Mutating a minibinder against the Brachyspira ferric uptake regulator

The target is the ferric uptake regulator from Brachyspira, or possibly one domain of it.

Target sequence: MNNTRNTIQKQVILNAVRELKNHPTSEEVYNYIKPNFPSISLGTVYRNLNLLSENNEIQKISIIDDAVRFDHITGEHYHFQCDKCKKLIDINLPYNKDLDEAVSKKYNVEIDKHDIVFIGICKSCKSE

The binder is a 64-residue miniprotein with three helices, starting from this sequence: QPESERRPPYQALNLRLYQVAEVAADDLDKAERQFEAIIKEADKAGWPKIKRKASQYLEIVQAQ

Here is the predicted structure of the unmutated complex.
């Protein structure tokens, strides 16, 4: 296995997520890269997206009954998903640590983090 | 500017960038020279995205 090629492939995939900025799925990243990089496989894209997520270079977004998506923004933030078009929108609200504290006190648990995904109808779909 | 609206010489150089990434599997010296050539062309043309990506890949090649 050529370590240099694998490292370049990882960087190519990272650059694609950063350029897309639209919370792409593995397939969307693949379709973005494939025209210029025909030798790349969806499996390679998927594995590299998972590696990048494990290394905290991107964030993996898992929503029940939806494809996994990847976010170039790694800081803690929330998301909104449109129920109609399924697009994800970054919600630029500060991480609400008061929720962690309230749950910790009431249930006597240690909270490492929480995630919030708001579900609704986006601006574009609302005006249709 | 969206990548899809770029002029053909930009698109051609961007394609070469990915082709050189394939060369790195077989010939690191050739890949290094080709990334350096892409960097010079992108700098002269004023294409900072291509220059940045080629520089990232050159650093990976040179670290071997």
């Amino acid at each position: 296995m050529n370590n240099t090629r694998n490292t370049i492939q990882k960087q190519v995939i990272l650059n694609a997520v950063r350029e897309l900025k639209n919370h792409p799925t593995s397939e969307e990243v693949y379709n973005y890269i494939k025209p210029n990089f025909p030798s790349i496989s969806l499996g390679t894209v998927y594995r590299n997206l998972n590696l990048l997520s494990e290394n905290n270079e991107i964030q993996k977004i898992s929503i029940i009954d939806d494809a996994v998506r990847f976010d170039h923004i790694t800081g803690e933030h929330y998301h909104f998903q449109c129920d109609k078009c399924k697009k994800l929108i970054d919600i630029n609200l500060p991480y609400n640590k008061d929720l962690d504290e309230a749950v910790s006190k009431k249930y006597n648990v240690e909270i490492d983090k929480h995630d919030i995904v708001f579900i609704g109808i986006c601006k574009s779909c609302k005006s249709e | 500017q969206p990548e899809s609206e770029r002029r053909p010489p930009y698109q051609a150089l961007n394609l070469r960038l990915y082709q050189v990434a394939e060369v790195a599997a077989d010939d690191l010296d050739k890949a290094e020279r080709q990334f350096e050539a892409i960097i010079k062309e992108a700098d002269k043309a004023g294409w900072p995205k291509i220059k940045r990506k080629a520089s990232q890949y050159l650093e990976i090649v040179q670290a071997q």

The site lies near the target's N-terminus. It includes the hydrophobic residues I8, V12, I33 and F37, polar residues such as T4, Q11, N15 and S39, and the charged R5, R18 and E19. Every structure and binding outcome here is computed, not measured.

Each mutant is made from, and compared with, the working design, meaning the best binder so far. Mutations are always in the binder.

Mutant 1. Q64, at the binder's C-terminus, hydrogen-bonds to target T4 and rests against it. Is the interaction likely to be reinforced by Q64->N?

Result: Yes, it is predicted to be greatly reinforced, and N64 is kept. The shorter amide retains the hydrogen bond. Elsewhere, binder D26 gains a salt bridge to target R5 and binder E22 a hydrogen bond to the backbone of target S39, while some packing on target T4 and I8 is lost. The benefit may come from this wider adjustment.

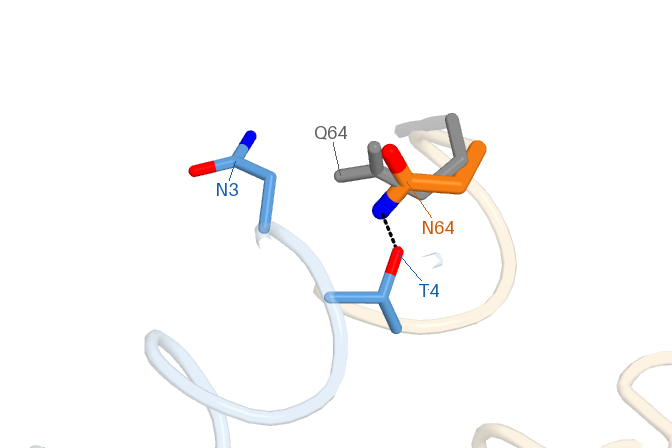
Q64->N beside target N3 and T4, with the old side chain gray, the new one orange and target residues blue. These views use one predicted model apiece and draw its polar contacts as dashes; some don't hold up in repeat predictions, and the text doesn't count them.

Mutant 2. E22, in binder helix 1, lies against target F37 and hydrogen-bonds to the side chain and backbone of target S39. Say we engineer in E22->K. Gain, loss, or no real change?

Result: A large predicted loss, with no reliable bound pose. Lysine cannot accept hydrogen bonds as a carboxylate does, which probably costs the hold on target S39.

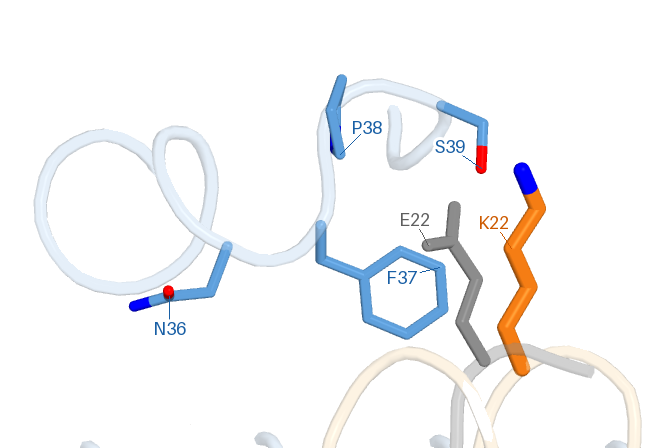
E22->K with target N36, F37, P38 and S39.

Mutant 3. In binder helix 1, A25 touches target R5, and D26 forms a salt bridge with that arginine. Do A25->F and D26->W leave binding unchanged?

Result: No, predicted binding falls sharply, and the binder's placement becomes uncertain. The lost charge pair, crowding by the rings, or both could be responsible.

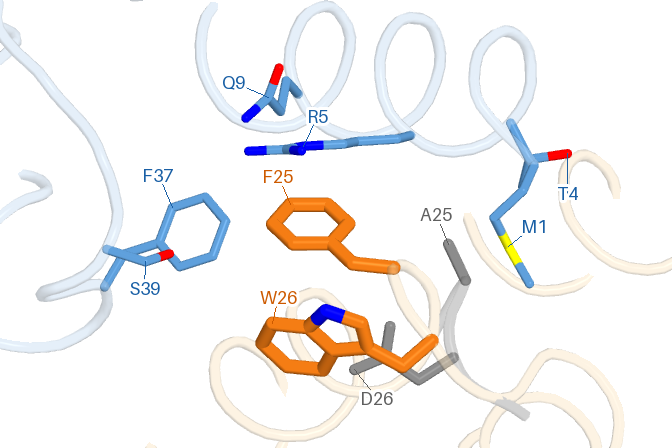
A25->F and D26->W with target residues including T4, R5 and Q9.

Mutant 4. Y18, in binder helix 1, contacts target V12, N36 and F37. Y57, in binder helix 3, contacts target Q11 and V12 and hydrogen-bonds to target N15. Would Y18->G with Y57->E make the binder better?

Result: Probably not; it looks far worse, and no convincing complex is predicted. Removing both rings likely strips away important packing, and glycine may also loosen the helix.

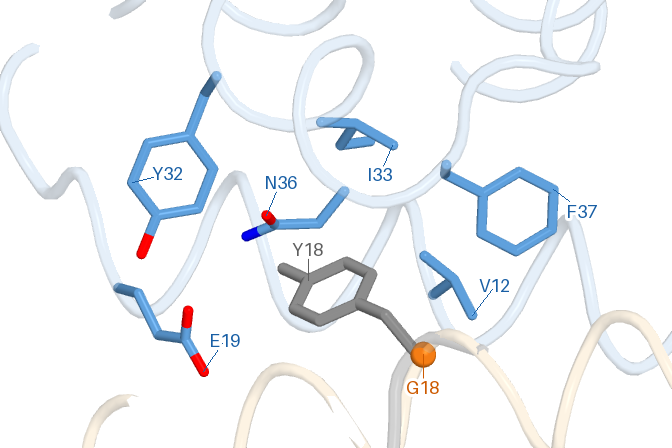
Y18->G, laid onto the working design's pose, near target V12, Y32, I33, N36 and F37.

Mutant 5. A24, in binder helix 1, only grazes target I8. Would swapping the working design for the A24->M mutant improve our hit?

Result: No, the prediction is a major setback, with no dependable pose. There may be too little room here for methionine.

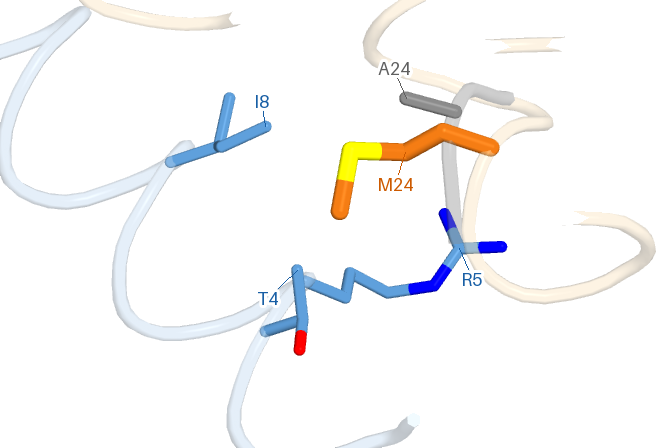
A24->M with target T4, R5 and I8.

Mutant 6. E3, in the binder's N-terminal loop, sits against target E19, which is also negative. Is the interaction likely to be reinforced by E3->W?

Result: No, it is predicted to be badly undermined. The tryptophan finds no lasting contact with the target. Removing a repulsion might be expected to help, so the contacts do not explain a loss this large.

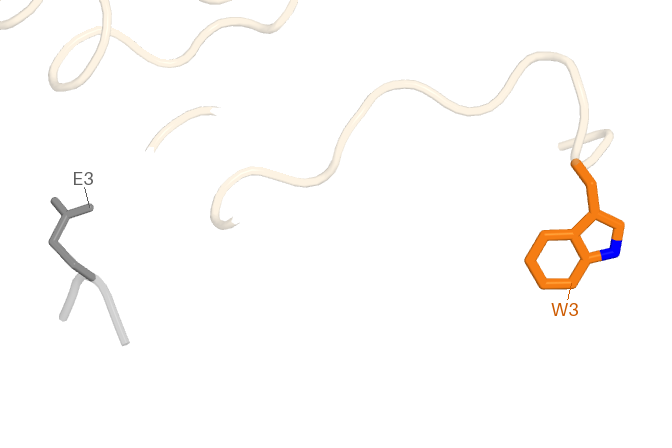
E3->W, with the earlier binder laid onto the new pose and no target residue near enough to draw.

Mutant 7. Binder Y18 lies against target V12, N36 and F37, while Q56, in binder helix 3, hydrogen-bonds to target Q11 and N15. Say we introduce Y18->W and Q56->E. Gain, loss, or no real change?

Result: A predicted gain, and both mutations are carried forward. W18 keeps the tyrosine's contacts and also reaches target Y32 and I33. E56 keeps the hydrogen bonds and adds a salt bridge to target R18. Broader packing and a matched charge are both plausible causes, and this mutant cannot separate them.

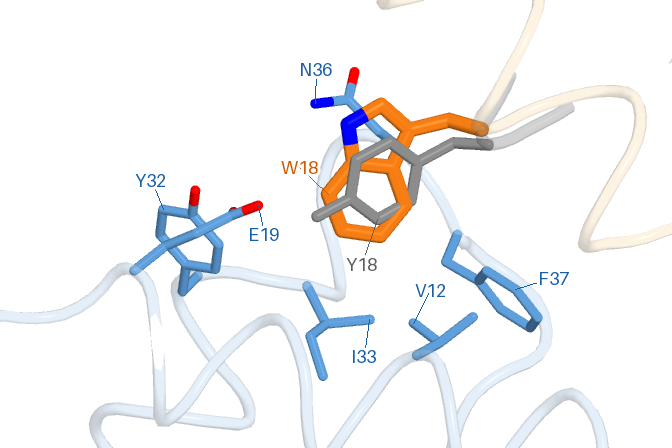
Y18->W with target residues including V12, Y32, I33, N36 and F37.

Mutant 8. Binder W18 now covers the patch around target I33 and F37, and binder E56 engages target Q11, N15 and R18. Do W18->L and E56->K leave binding unchanged?

Result: No, modelled binding drops steeply. L18 reaches only target V12 and N36, and K56 merely touches target Q11. The salt bridge from binder D26 to target R5 also goes. Reduced packing and the reversed charge may both contribute.

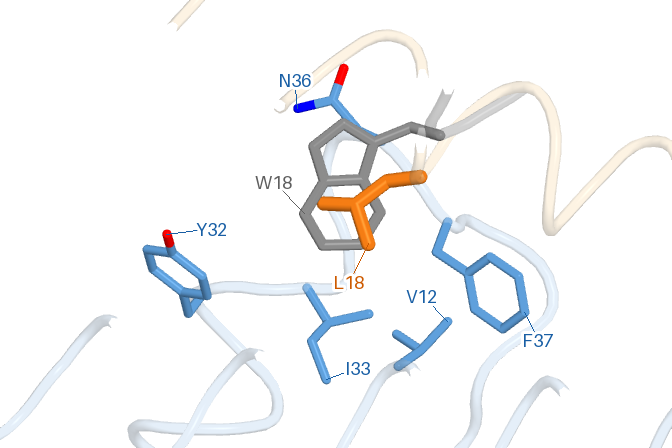
W18->L with target V12, Y32, I33, N36 and F37.

Mutant 9. Binder E22 hydrogen-bonds to target S39. K53, in binder helix 3, touches target N15 and forms a salt bridge with target E19. Would E22->K with K53->A make the binder better?

Result: Probably not; the prediction is much worse. K22 still touches target F37 but makes no hydrogen bonds to S39, and A53 scarcely reaches target N15. E22->K was damaging alone, so it could account for the loss without K53->A.

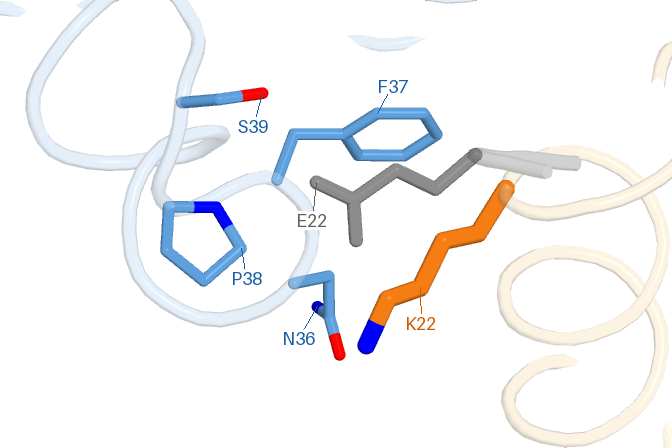
E22->K beside target N36, F37, P38 and S39.

Mutant 10. Binder E56 hydrogen-bonds to target Q11 and N15 and pairs with target R18. Would switching to a mutant carrying only E56->K improve our hit?

Result: No, it is a severe computed setback, and the complex has no clear arrangement. Lysine probably disrupts the hydrogen bonds and repels target R18. Since this mutation suffices for a large loss, the cost of W18->L in mutant 8 remains unknown.

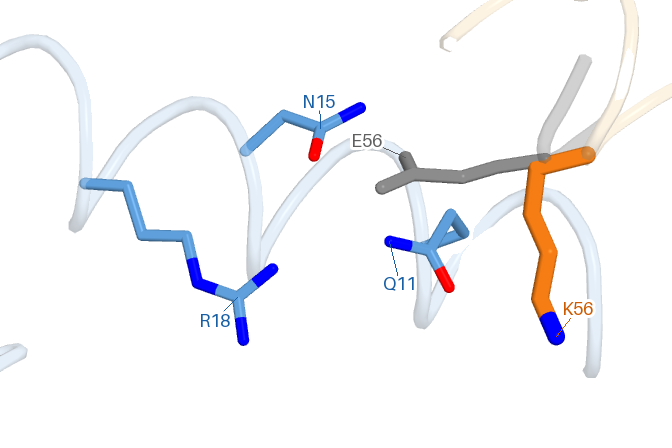
E56->K with target Q11, N15 and R18.

Mutant 11. A21, in binder helix 1, lightly brushes target I8, V12 and F37. Is the interaction likely to be reinforced by A21->Y?

Result: No, it is expected to be greatly undermined, and no trustworthy pose emerges. The surroundings are hydrophobic, but the gap is probably too narrow for a ring.

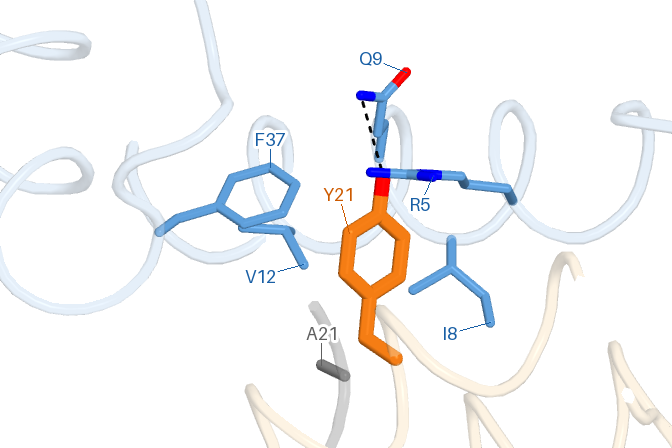
A21->Y with target R5, I8, Q9, V12 and F37.

Mutant 12. Binder N64 hydrogen-bonds to target T4. Say we restore the original residue with N64->Q. Gain, loss, or no real change?

Result: No real change is predicted, and N64 stays. Glutamine also hydrogen-bonds to target T4. The large gain in mutant 1 therefore seems to depend on the rest of the sequence, and the local contact does not explain it.

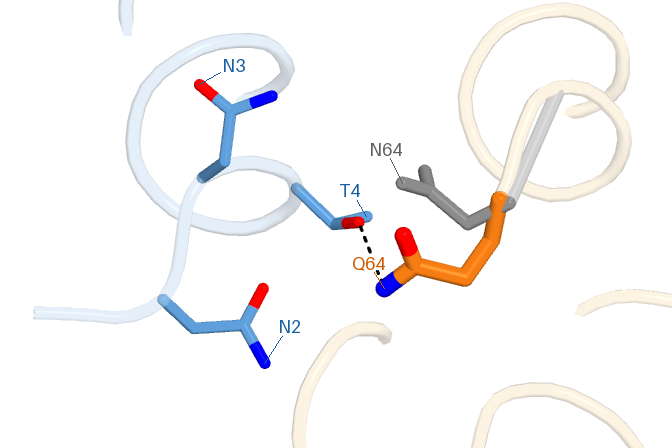
N64->Q with target N2, N3 and T4.

Mutant 13. Binder D26 and E56 form salt bridges with target R5 and R18, respectively. Do D26->A and E56->K leave binding unchanged?

Result: No, predicted binding goes far down, and the binder cannot be placed reliably. E56->K does this alone, so we learn little about position 26.

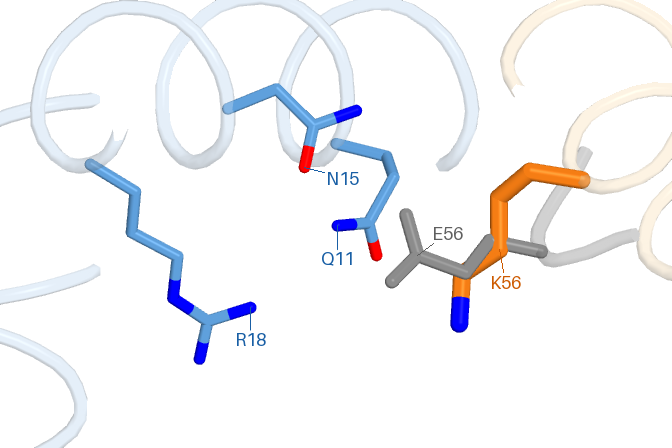
E56->K beside target Q11, N15 and R18.

Mutant 14. Binder A21 skims target I8, V12 and F37, and its neighbor E22 hydrogen-bonds to target S39. Would A21->L with E22->D make the binder better?

Result: Probably not; it looks much worse, with no well-defined complex predicted. Leucine may crowd the interface, as tyrosine seemed to, or aspartate may be too short to reach target S39 despite keeping the charge.

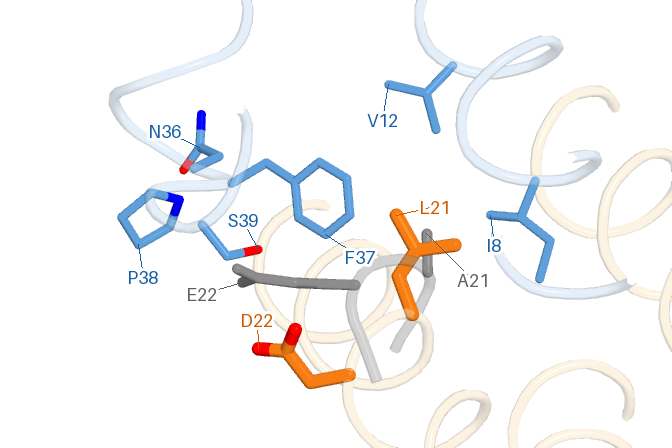
A21->L and E22->D with target I8, V12, N36, F37, P38 and S39.

Mutant 15. Binder K53 rests on target N15 and pairs with target E19. Would swapping the working design for the K53->F mutant improve our hit?

Result: Yes, a predicted improvement, and F53 is kept. The ring lies against target N15 and E19, while binder K49 takes over the salt bridge to E19. Binder E56 loses its bridge to target R18. The likely advantage is a broader packing surface, with target E19 still given a positive partner.

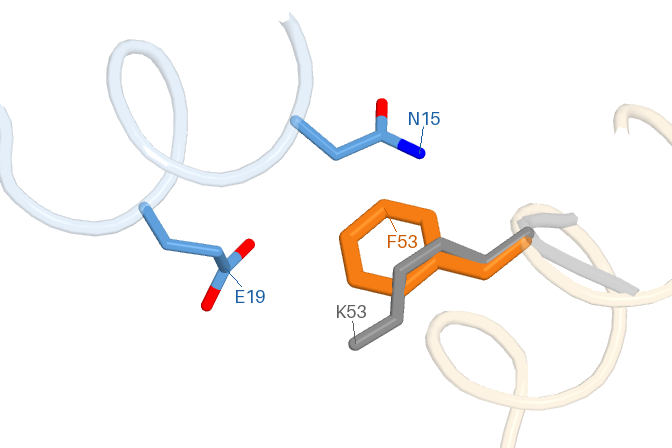
K53->F with target N15 and E19.

Mutant 16. A31, in binder helix 2, has no consistent contact with the target. Is the interaction likely to be reinforced by A31->G?

Result: No, it is predicted to stay much as it is, and A31 remains. Glycine makes no lasting contact either, and the helix appears to tolerate it.

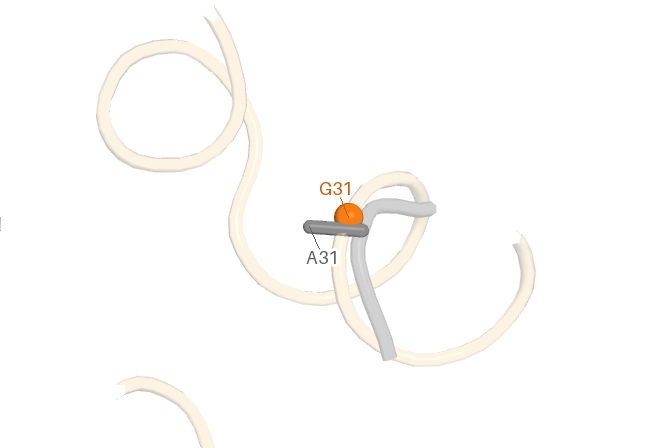
A31->G, with no target residue near enough to draw.

Mutant 17. L28, in binder helix 2, just reaches target T4. I60, in binder helix 3, nestles against target T7, I8 and Q11. Say we engineer in L28->I and I60->R. Gain, loss, or no real change?

Result: A heavy predicted loss, without a credible pose. Placing a long, charged arginine against hydrophobic target I8 is the likelier cause, though L28->I may contribute.

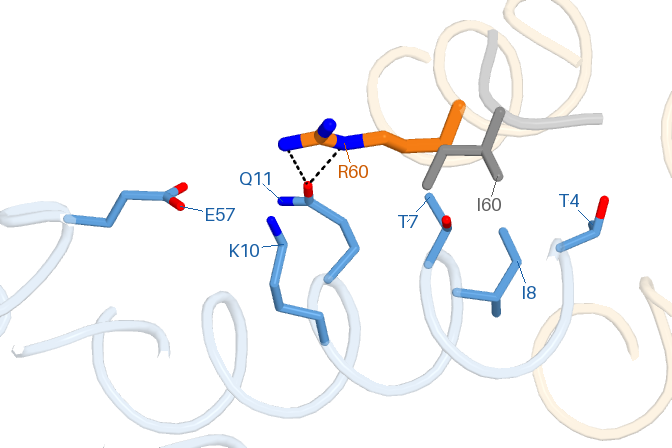
I60->R with target residues including T4, T7, I8, K10 and Q11.

Mutant 18. K44, in binder helix 2, makes no persistent target contact. Does K44->E leave binding unchanged?

Result: Yes, predicted binding is essentially unchanged, and K44 stays. Binder L28 settles against target T4, but E44 itself does not engage the target, which probably explains why the charge reversal is tolerated.

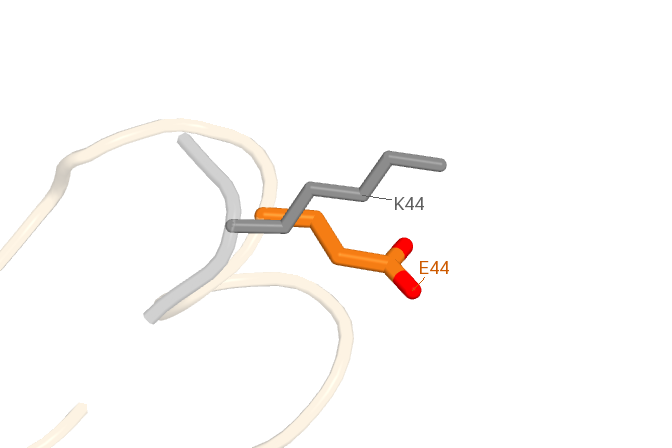
K44->E, with no target residue within drawing range.

The best design overall carries Y18->W, K53->F, Q56->E and Q64->N. It is predicted to bind far better than the starting design, with a confidently modelled interface.

Final sequence: QPESERRPPYQALNLRLWQVAEVAADDLDKAERQFEAIIKEADKAGWPKIKRFASEYLEIVQAN

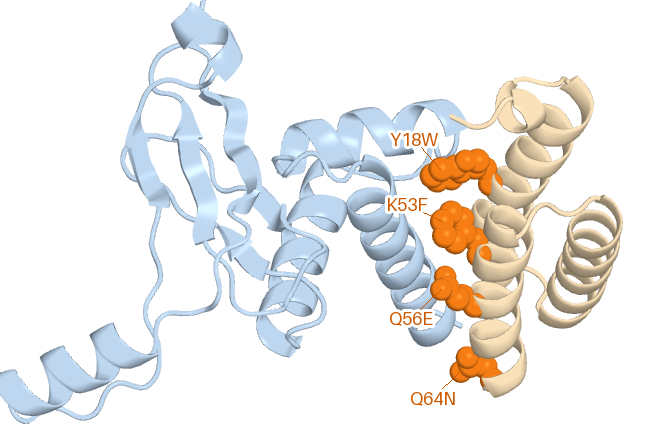
The final complex, with the target pale blue, the binder pale orange and side chains that differ from the start as orange spheres.

In binder helix 1, the predictions favor a large aromatic at position 18, where tryptophan covers target V12, Y32, I33, N36 and F37, and glutamate at 22 to hydrogen-bond with target S39. Aspartate at 26 pairs with target R5, although its contribution is never isolated.

In binder helix 3, they favor phenylalanine at 53 against target N15 and E19, with lysine at 49 supplying the salt bridge. Position 56 appears to suit a hydrogen-bond acceptor such as glutamate, facing target Q11 and N15. Tyrosine at 57 and isoleucine at 60 provide packing along target T7, I8, Q11 and V12. At binder position 64, either amide serves target T4 once W18 and E56 are present.

The predictions disfavor lysine at binder positions 22 and 56, bulky replacements for the alanines at 21 and 24, and, for unclear reasons, tryptophan at 3. Paired mutations also argue, less specifically, against large rings at 25 and 26, removing the aromatics at 18 and 57, and arginine at 60.